Engineer: Which surface of the target does the binder cover? The target is an SRPBCC domain-containing protein from a Pyrinomonadaceae bacterium, and the binder is a 79-residue minibinder.

Target: MSRTVNVPLANLYKAVANEKSRSSWLPEVGLVVRKATAHKSMRVTWKDGKTSLEINFLPKGDAKSQVVVQHSKLPDAKAAAKMKTFWGKALDQLRKSLGG

Starting binder: SNKLYVAFRESDHDRAEAWFRERGLEEKINYVADPEISERVVKEMKEKGLLDLKEGEEYNVIEIKDERVFREFLEFLRQ

Predicted complex (target, then binder):
């Protein structure tokens, strides 16, 4: 699931990586960061302690950037479909929180 | 504060990861994603001459939970 936003890469990264900023569009708690490369990527254990996020950040120019969320280790296609819908809504809220 | 942070270039990541793994020290570290913390750590380390990081170069920041491990890892990074 991905979204392109009209903000610089650093702004998008902070909106995901800073817990206070993240809480406005993703209120889930108990996420554990397993690796972070500043402004490039994060690997995160989801709140269930079992499934994983790979979050990638891409510059799309000086005032534009893209976030890509891959949610892996989901138990079946039904769970994957549910989480695809969830991430679509969450990333739309992220884009809205960044002004657009 | 008791929090001990180290920033290092992404190009050093595999070498850093191996150093911790070879010593069984993986549980002594946490990655720091939050740019309010990571940017401050990078600035402080550059000011102290402990980090050579070019503008825009990719980096990692970790918290190390043990002071001896922190000092030994910093020594390792300077090699």
């Amino acid at each position: 699931m991905s979204r392109t936003v009209n903000v610089p890469l650093a702004n998008l990264y902070k909106a995901v990586a800073n817990e206070k900023s993240r809480s406005s569009w993703l209120p889930e708690v108990g996420l554990v960061v397993r690796k972070a490369t500043a402004h490039k990527s994060m690997r995160v254990t989801w709140k269930d302690g079992k499934t994983s996020l790979e979050i990638n950040f891409l510059p799309k120019g000086d005032a534009k950037s893209q976030v890509v969320v891959q949610h892996s280790k989901l138990p079946d296609a039904k769970a994957a479909a549910k989480m695809k819908t969830f991430w679509g809504k969450a990333l739309d809220q992220l884009r809205k929180s960044l002004g657009g | 504060s008791n929090k001990l942070y180290v920033a290092f270039r992404e190009s050093d990541h595999d070498r850093a990861e191996a150093w911790f793994r070879e010593r069984g020290l993986e549980e002594k570290i946490n990655y720091v994603a939050d740019p309010e913390i990571s940017e401050r750590v990078v600035k402080e380390m550059k000011e102290k001459g402990l980090l050579d990081l070019k503008e825009g170069e990719e980096y990692n920041v970790i918290e190390i939970k043990d002071e001896r491990v922190f000092r030994e890892f910093l020594e390792f990074l300077r090699q």

Analyst: It covers a helix bearing Tyr13 and Lys14, the adjoining Asn18, and a stretch of strand and loop from Val33 to Arg43, rich in basic side chains. All structures and outcomes here are model predictions, untested by experiment.

Engineer: The starting binder is our template, the design to beat. What does E10R do in its first helix?

Analyst: Predicted affinity falls sharply. Binder Glu10 makes a salt bridge with target Lys35 and a hydrogen bond to Thr37. Arginine gives no reliable pose, plausibly because it brings positive charge to a lysine.

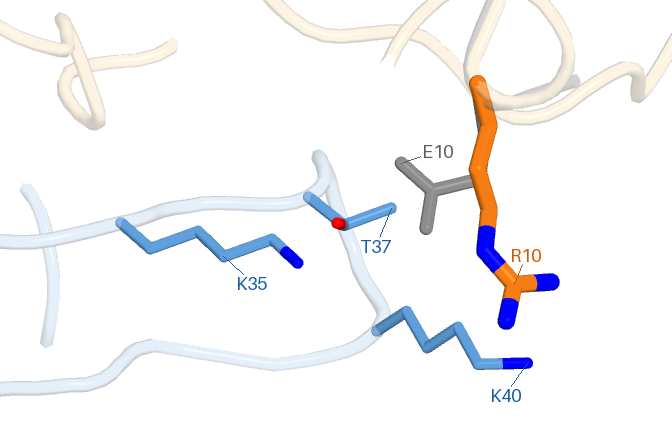
E10R beside target Lys35, Thr37 and Lys40, with the old side chain gray, the new one orange and target residues blue. Throughout, dashed lines are the polar contacts of just the one model drawn; some don't hold up in repeat predictions, and the text doesn't count them.

Engineer: And D34L, in the loop before the second helix?

Analyst: It is far inferior by the score. Binder Asp34 rests against target Asn18 and hydrogen-bonds to it. Leucine's side chain cannot make that bond, which may be why the binder has no dependable placement.

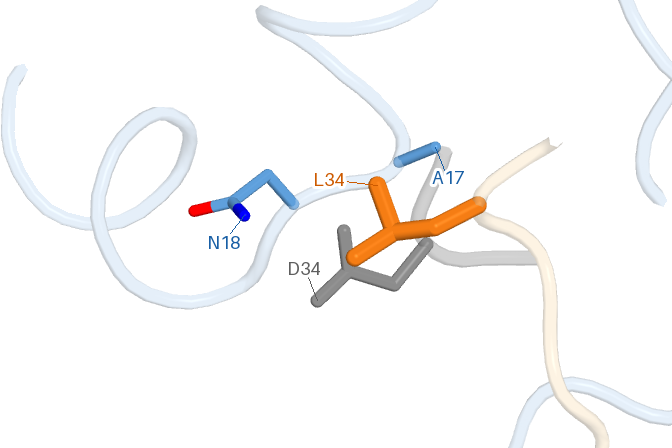
D34L with target Ala17 and Asn18.

Engineer: What about an uncharged swap, E10V?

Analyst: Predicted affinity drops steeply, and the pose is uncertain. Valine cannot replace either polar bond to target Lys35 and Thr37, so merely avoiding positive charge seems insufficient.

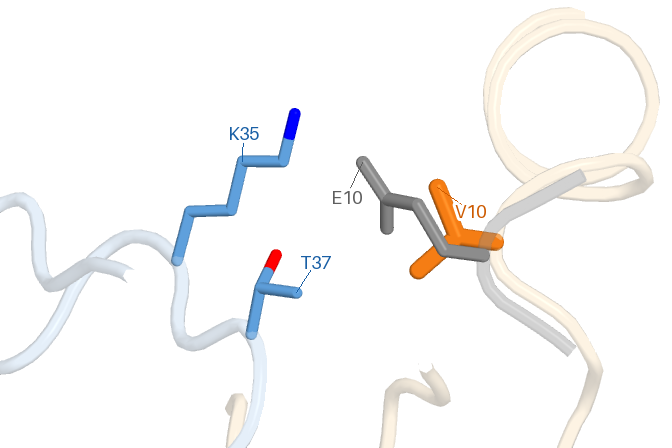
E10V with target Lys35 and Thr37.

Engineer: How does H13Y fare in the first helix?

Analyst: It is superior by the score and becomes the template. The binder's new tyrosine lies against target Lys35, as histidine does, while binder Asn60 loses its hydrogen bond to target Thr37. A larger ring may cover the lysine's hydrocarbon stem better, but the contacts alone do not explain the gain.

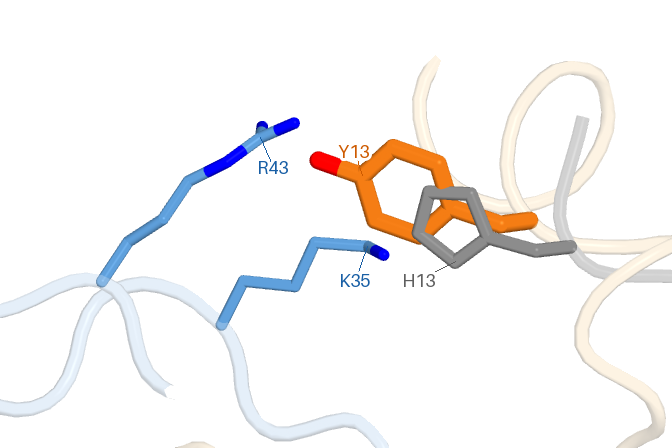
H13Y with target Lys35 and Arg43.

Engineer: What happens with N60I, in the third strand?

Analyst: Predicted affinity rises, so the template now carries H13Y+N60I. Binder Asn60 only grazes target Lys35, Ala36 and Thr37 by this point. Isoleucine settles against Thr37, as does binder Glu10. Its branched, nonpolar side chain suits a strand and probably complements threonine's methyl group.

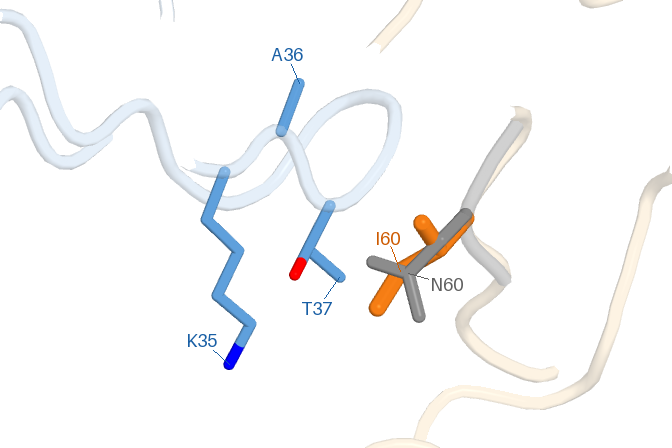
N60I with target Lys35, Ala36 and Thr37.

Engineer: And P35Q, in the second helix?

Analyst: That design is much inferior by the score. Binder Pro35 nestles against target Tyr13 and Lys14, whereas glutamine yields no trustworthy pose. Proline's compact, rigid ring may both fit this surface and shape the start of the helix.

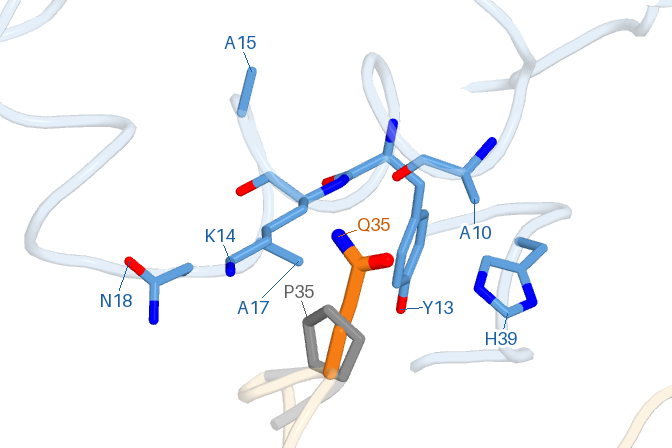
P35Q laid onto the template's pose, with target residues including Tyr13, Lys14 and Asn18.

Engineer: What about P35L instead?

Analyst: Predicted affinity falls a long way. Leucine retains target Tyr13 and Lys14, reaches His39 and makes a backbone hydrogen bond to Asn18, while binder Tyr31 gains contact with target Val33. But the hydrogen bonds from binder Ala33 to target Tyr13 and binder Asp34 to target Asn18 disappear, as does binder Glu36's packing against target Lys14. The new contacts apparently cannot repay that disturbance.

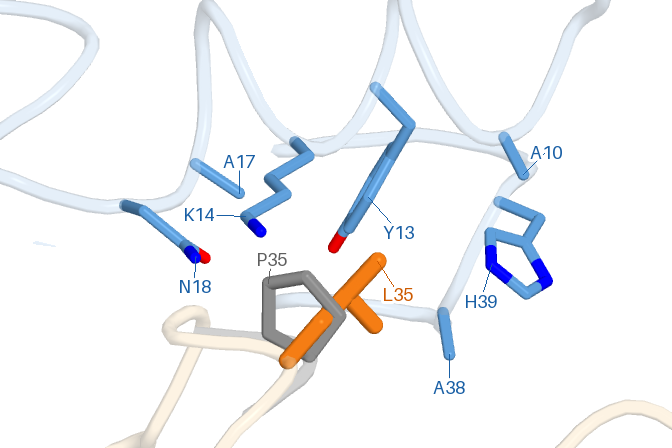
P35L with target residues including Tyr13, Lys14, Asn18 and His39.

Engineer: How does E58D do, in the loop before the third strand?

Analyst: By the score it is far inferior, with no reliable pose. Binder Glu58 lies against target Thr37 and Lys40, forming a salt bridge with the latter. Aspartate keeps the charge but is one carbon shorter, so reach probably matters.

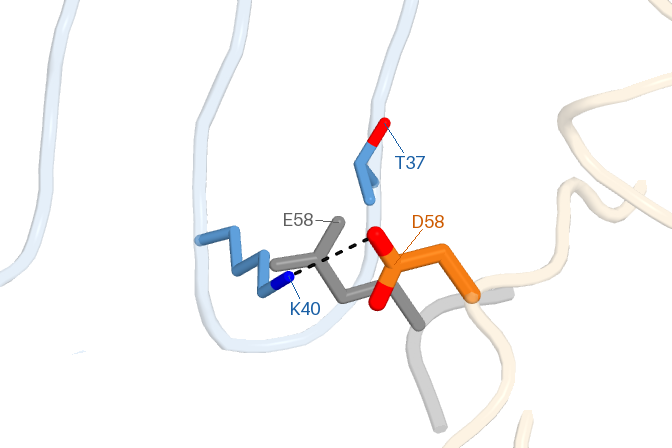
E58D with target Thr37 and Lys40.

Engineer: And its neighbor, with Y59F?

Analyst: Predicted affinity falls. Like binder Tyr59, phenylalanine touches target Ala38 and shares a backbone-to-backbone hydrogen bond with it. Only the hydroxyl is removed, and the unchanged contacts leave the loss unexplained.

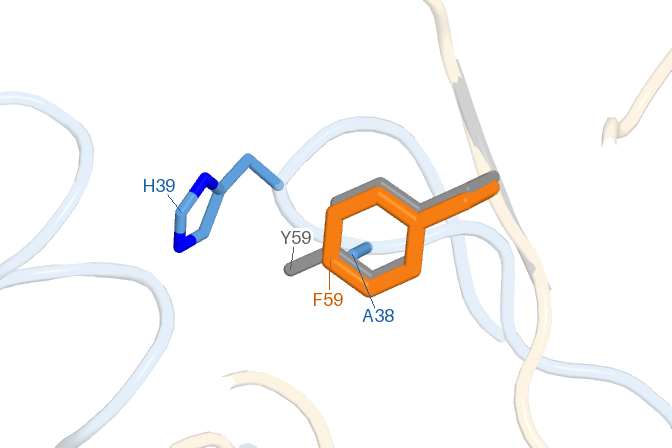
Y59F with target Ala38 and His39.

Engineer: What does I60M do?

Analyst: It is markedly inferior by the score. Methionine extends isoleucine's contact with target Thr37 to Lys35 and Ala36, but binder Glu10 loses both its salt bridge and its hydrogen bond. The longer chain may crowd the glutamate away from its partners.

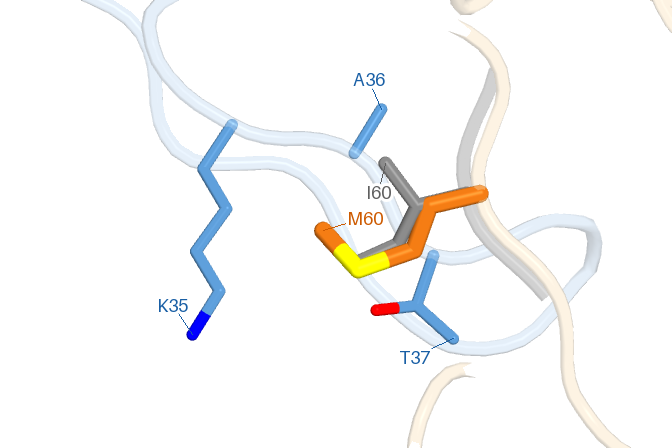
I60M with target Lys35, Ala36 and Thr37.

Engineer: How about Y31E, in the second strand?

Analyst: There is a large fall in predicted affinity. Binder Tyr31 lies across target Arg34 and Lys35. With glutamate the binder docks differently, and the new residue hydrogen-bonds to target Ser41 and pairs with Arg43. Even beside basic residues, an acid seems a poor substitute for the ring's broad surface.

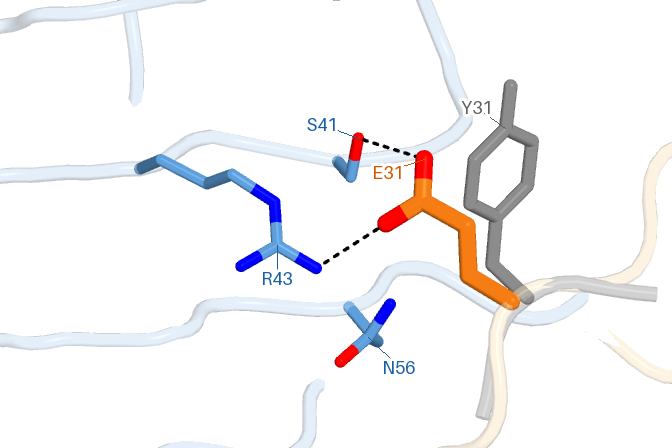
Y31E with target Ser41, Arg43 and Asn56, the template overlaid on the variant's pose.

Engineer: And A33Y, in the loop after that strand?

Analyst: The design is far inferior by the score. Binder Ala33 tucks against target Val33 and Met42, and its backbone hydrogen-bonds to target Tyr13. The new tyrosine instead meets target Lys40 and Leu58 and hydrogen-bonds to Asn56, in another pose. The original spot is probably too tight for a ring.

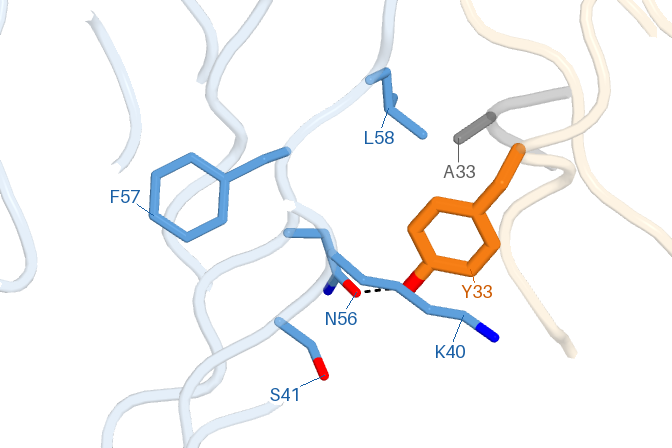
A33Y with target residues including Lys40, Asn56 and Leu58, the template overlaid on the variant's pose.

Engineer: What does E10R do now that the template carries H13Y+N60I?

Analyst: Predicted affinity again falls sharply. Arginine still touches target Thr37, but glutamate's polar bonds are gone and a positive charge sits close to target Lys35. That supports repulsion as part of the cost.

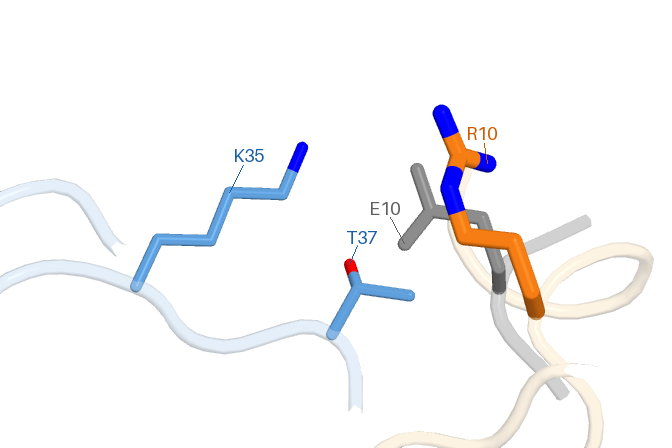
E10R with target Lys35 and Thr37.

Engineer: What about E39I, in the second helix?

Analyst: It comes out heavily inferior by the score. In the template, binder Glu39 hydrogen-bonds to target His39. Isoleucine cannot, and it ends up against target Leu74 and Asp76 in a different binding arrangement. That bond may help position the helix.

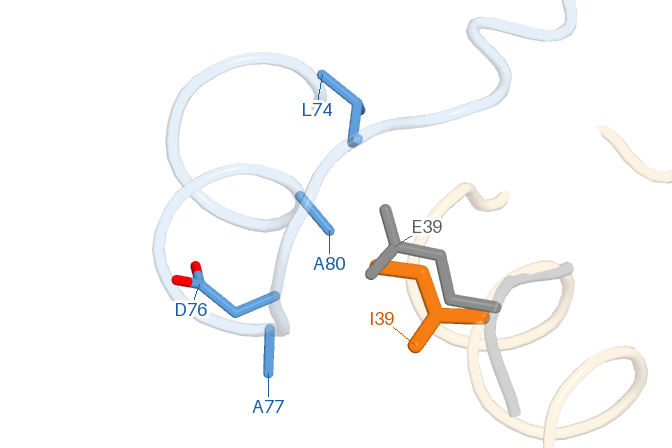
E39I with target Leu74, Asp76, Ala77 and Ala80, the template overlaid on the variant's pose.

Engineer: How does D34H compare with the template?

Analyst: Predicted affinity is much lower. The pose changes, and histidine finds no lasting partner to replace target Asn18. Taken with leucine, this suggests that aspartate's size and charge matter beyond simple polarity.

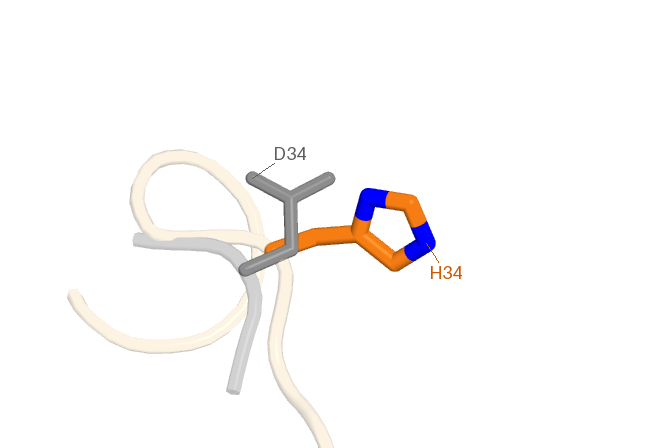
D34H, the template overlaid on the variant's pose, with no target residue near enough to draw.

Engineer: And A33S?

Analyst: This too is far inferior by the score. Serine leaves alanine's partners and only brushes target Leu58 and Pro59, while binder Ile60 loses contact with target Thr37. A hydroxyl may be unwelcome beside target Val33 and Met42, so the position appears to need something both small and nonpolar.

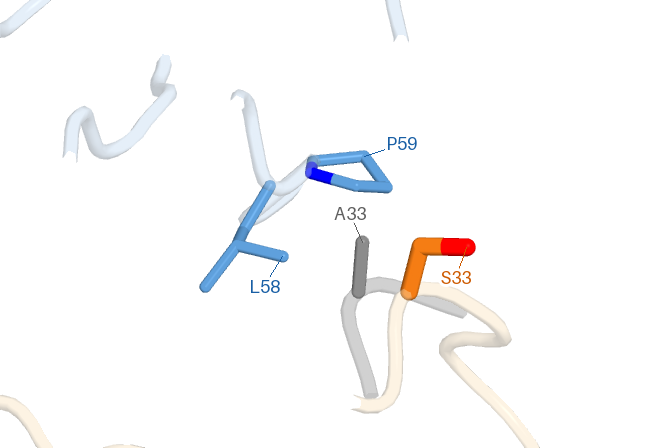
A33S with target Leu58 and Pro59, the template overlaid on the variant's pose.

Engineer: What comes of E39P?

Analyst: Predicted affinity plunges, and no convincing pose emerges. Like isoleucine, proline cannot keep glutamate's hydrogen bond to target His39, and it may also distort the binder's helix.

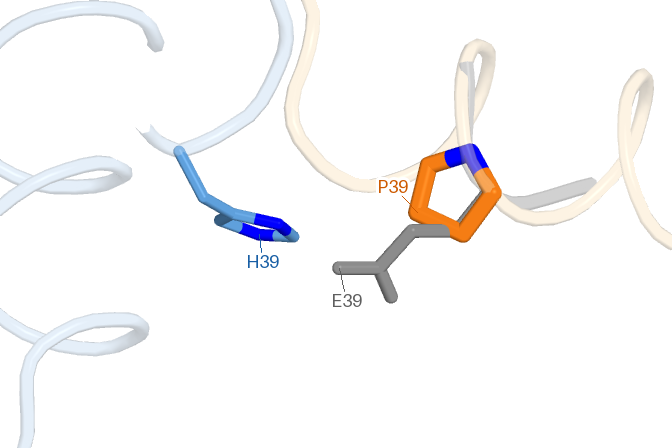
E39P laid onto the template's pose, with target His39.

Engineer: And V32I, in the loop after the second strand?

Analyst: It is about level by the score, so the template stays. Either side chain only skims target Ala36, which may explain why an extra carbon matters little, although binder Ala33 loses contact with target Val33.

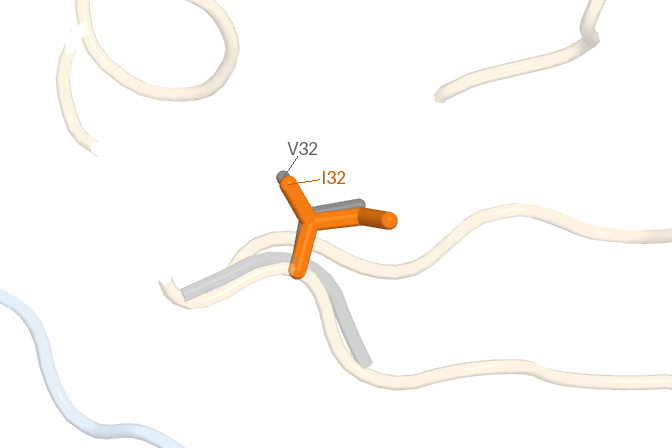
V32I, with no target residue near enough to draw.

Engineer: Which design is best overall?

Analyst: The one carrying H13Y+N60I, far superior to the start by the score, with a confidently predicted interface.

Final binder: SNKLYVAFRESDYDRAEAWFRERGLEEKINYVADPEISERVVKEMKEKGLLDLKEGEEYIVIEIKDERVFREFLEFLRQ

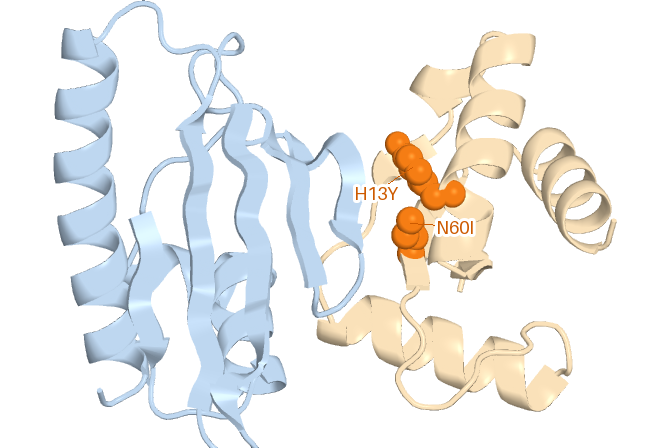
The whole final complex, target pale blue and binder pale orange, with the side chains that differ from the start as orange spheres.

Engineer: So what does this target want from a binder?

Analyst: The predictions favor glutamates at binder positions 10 and 58, reaching target Lys35 and Lys40, with binder Asp34 and Glu39 hydrogen-bonding to target Asn18 and His39. Binder Glu36 also pairs with target Lys14, though no swap tests it.

For packing, they favor tyrosines at binder positions 13 and 31 against target Lys35, another at 59 against target Ala38, and isoleucine at 60 against target Thr37. Binder Ala33 is best kept small and nonpolar, and Pro35 compact and rigid.

They disfavor positive charge facing target Lys35, shortening the acid at binder position 58, losing the hydrogen-bonding side chains, and added bulk or length that gains contacts while disrupting a neighbor's bonds.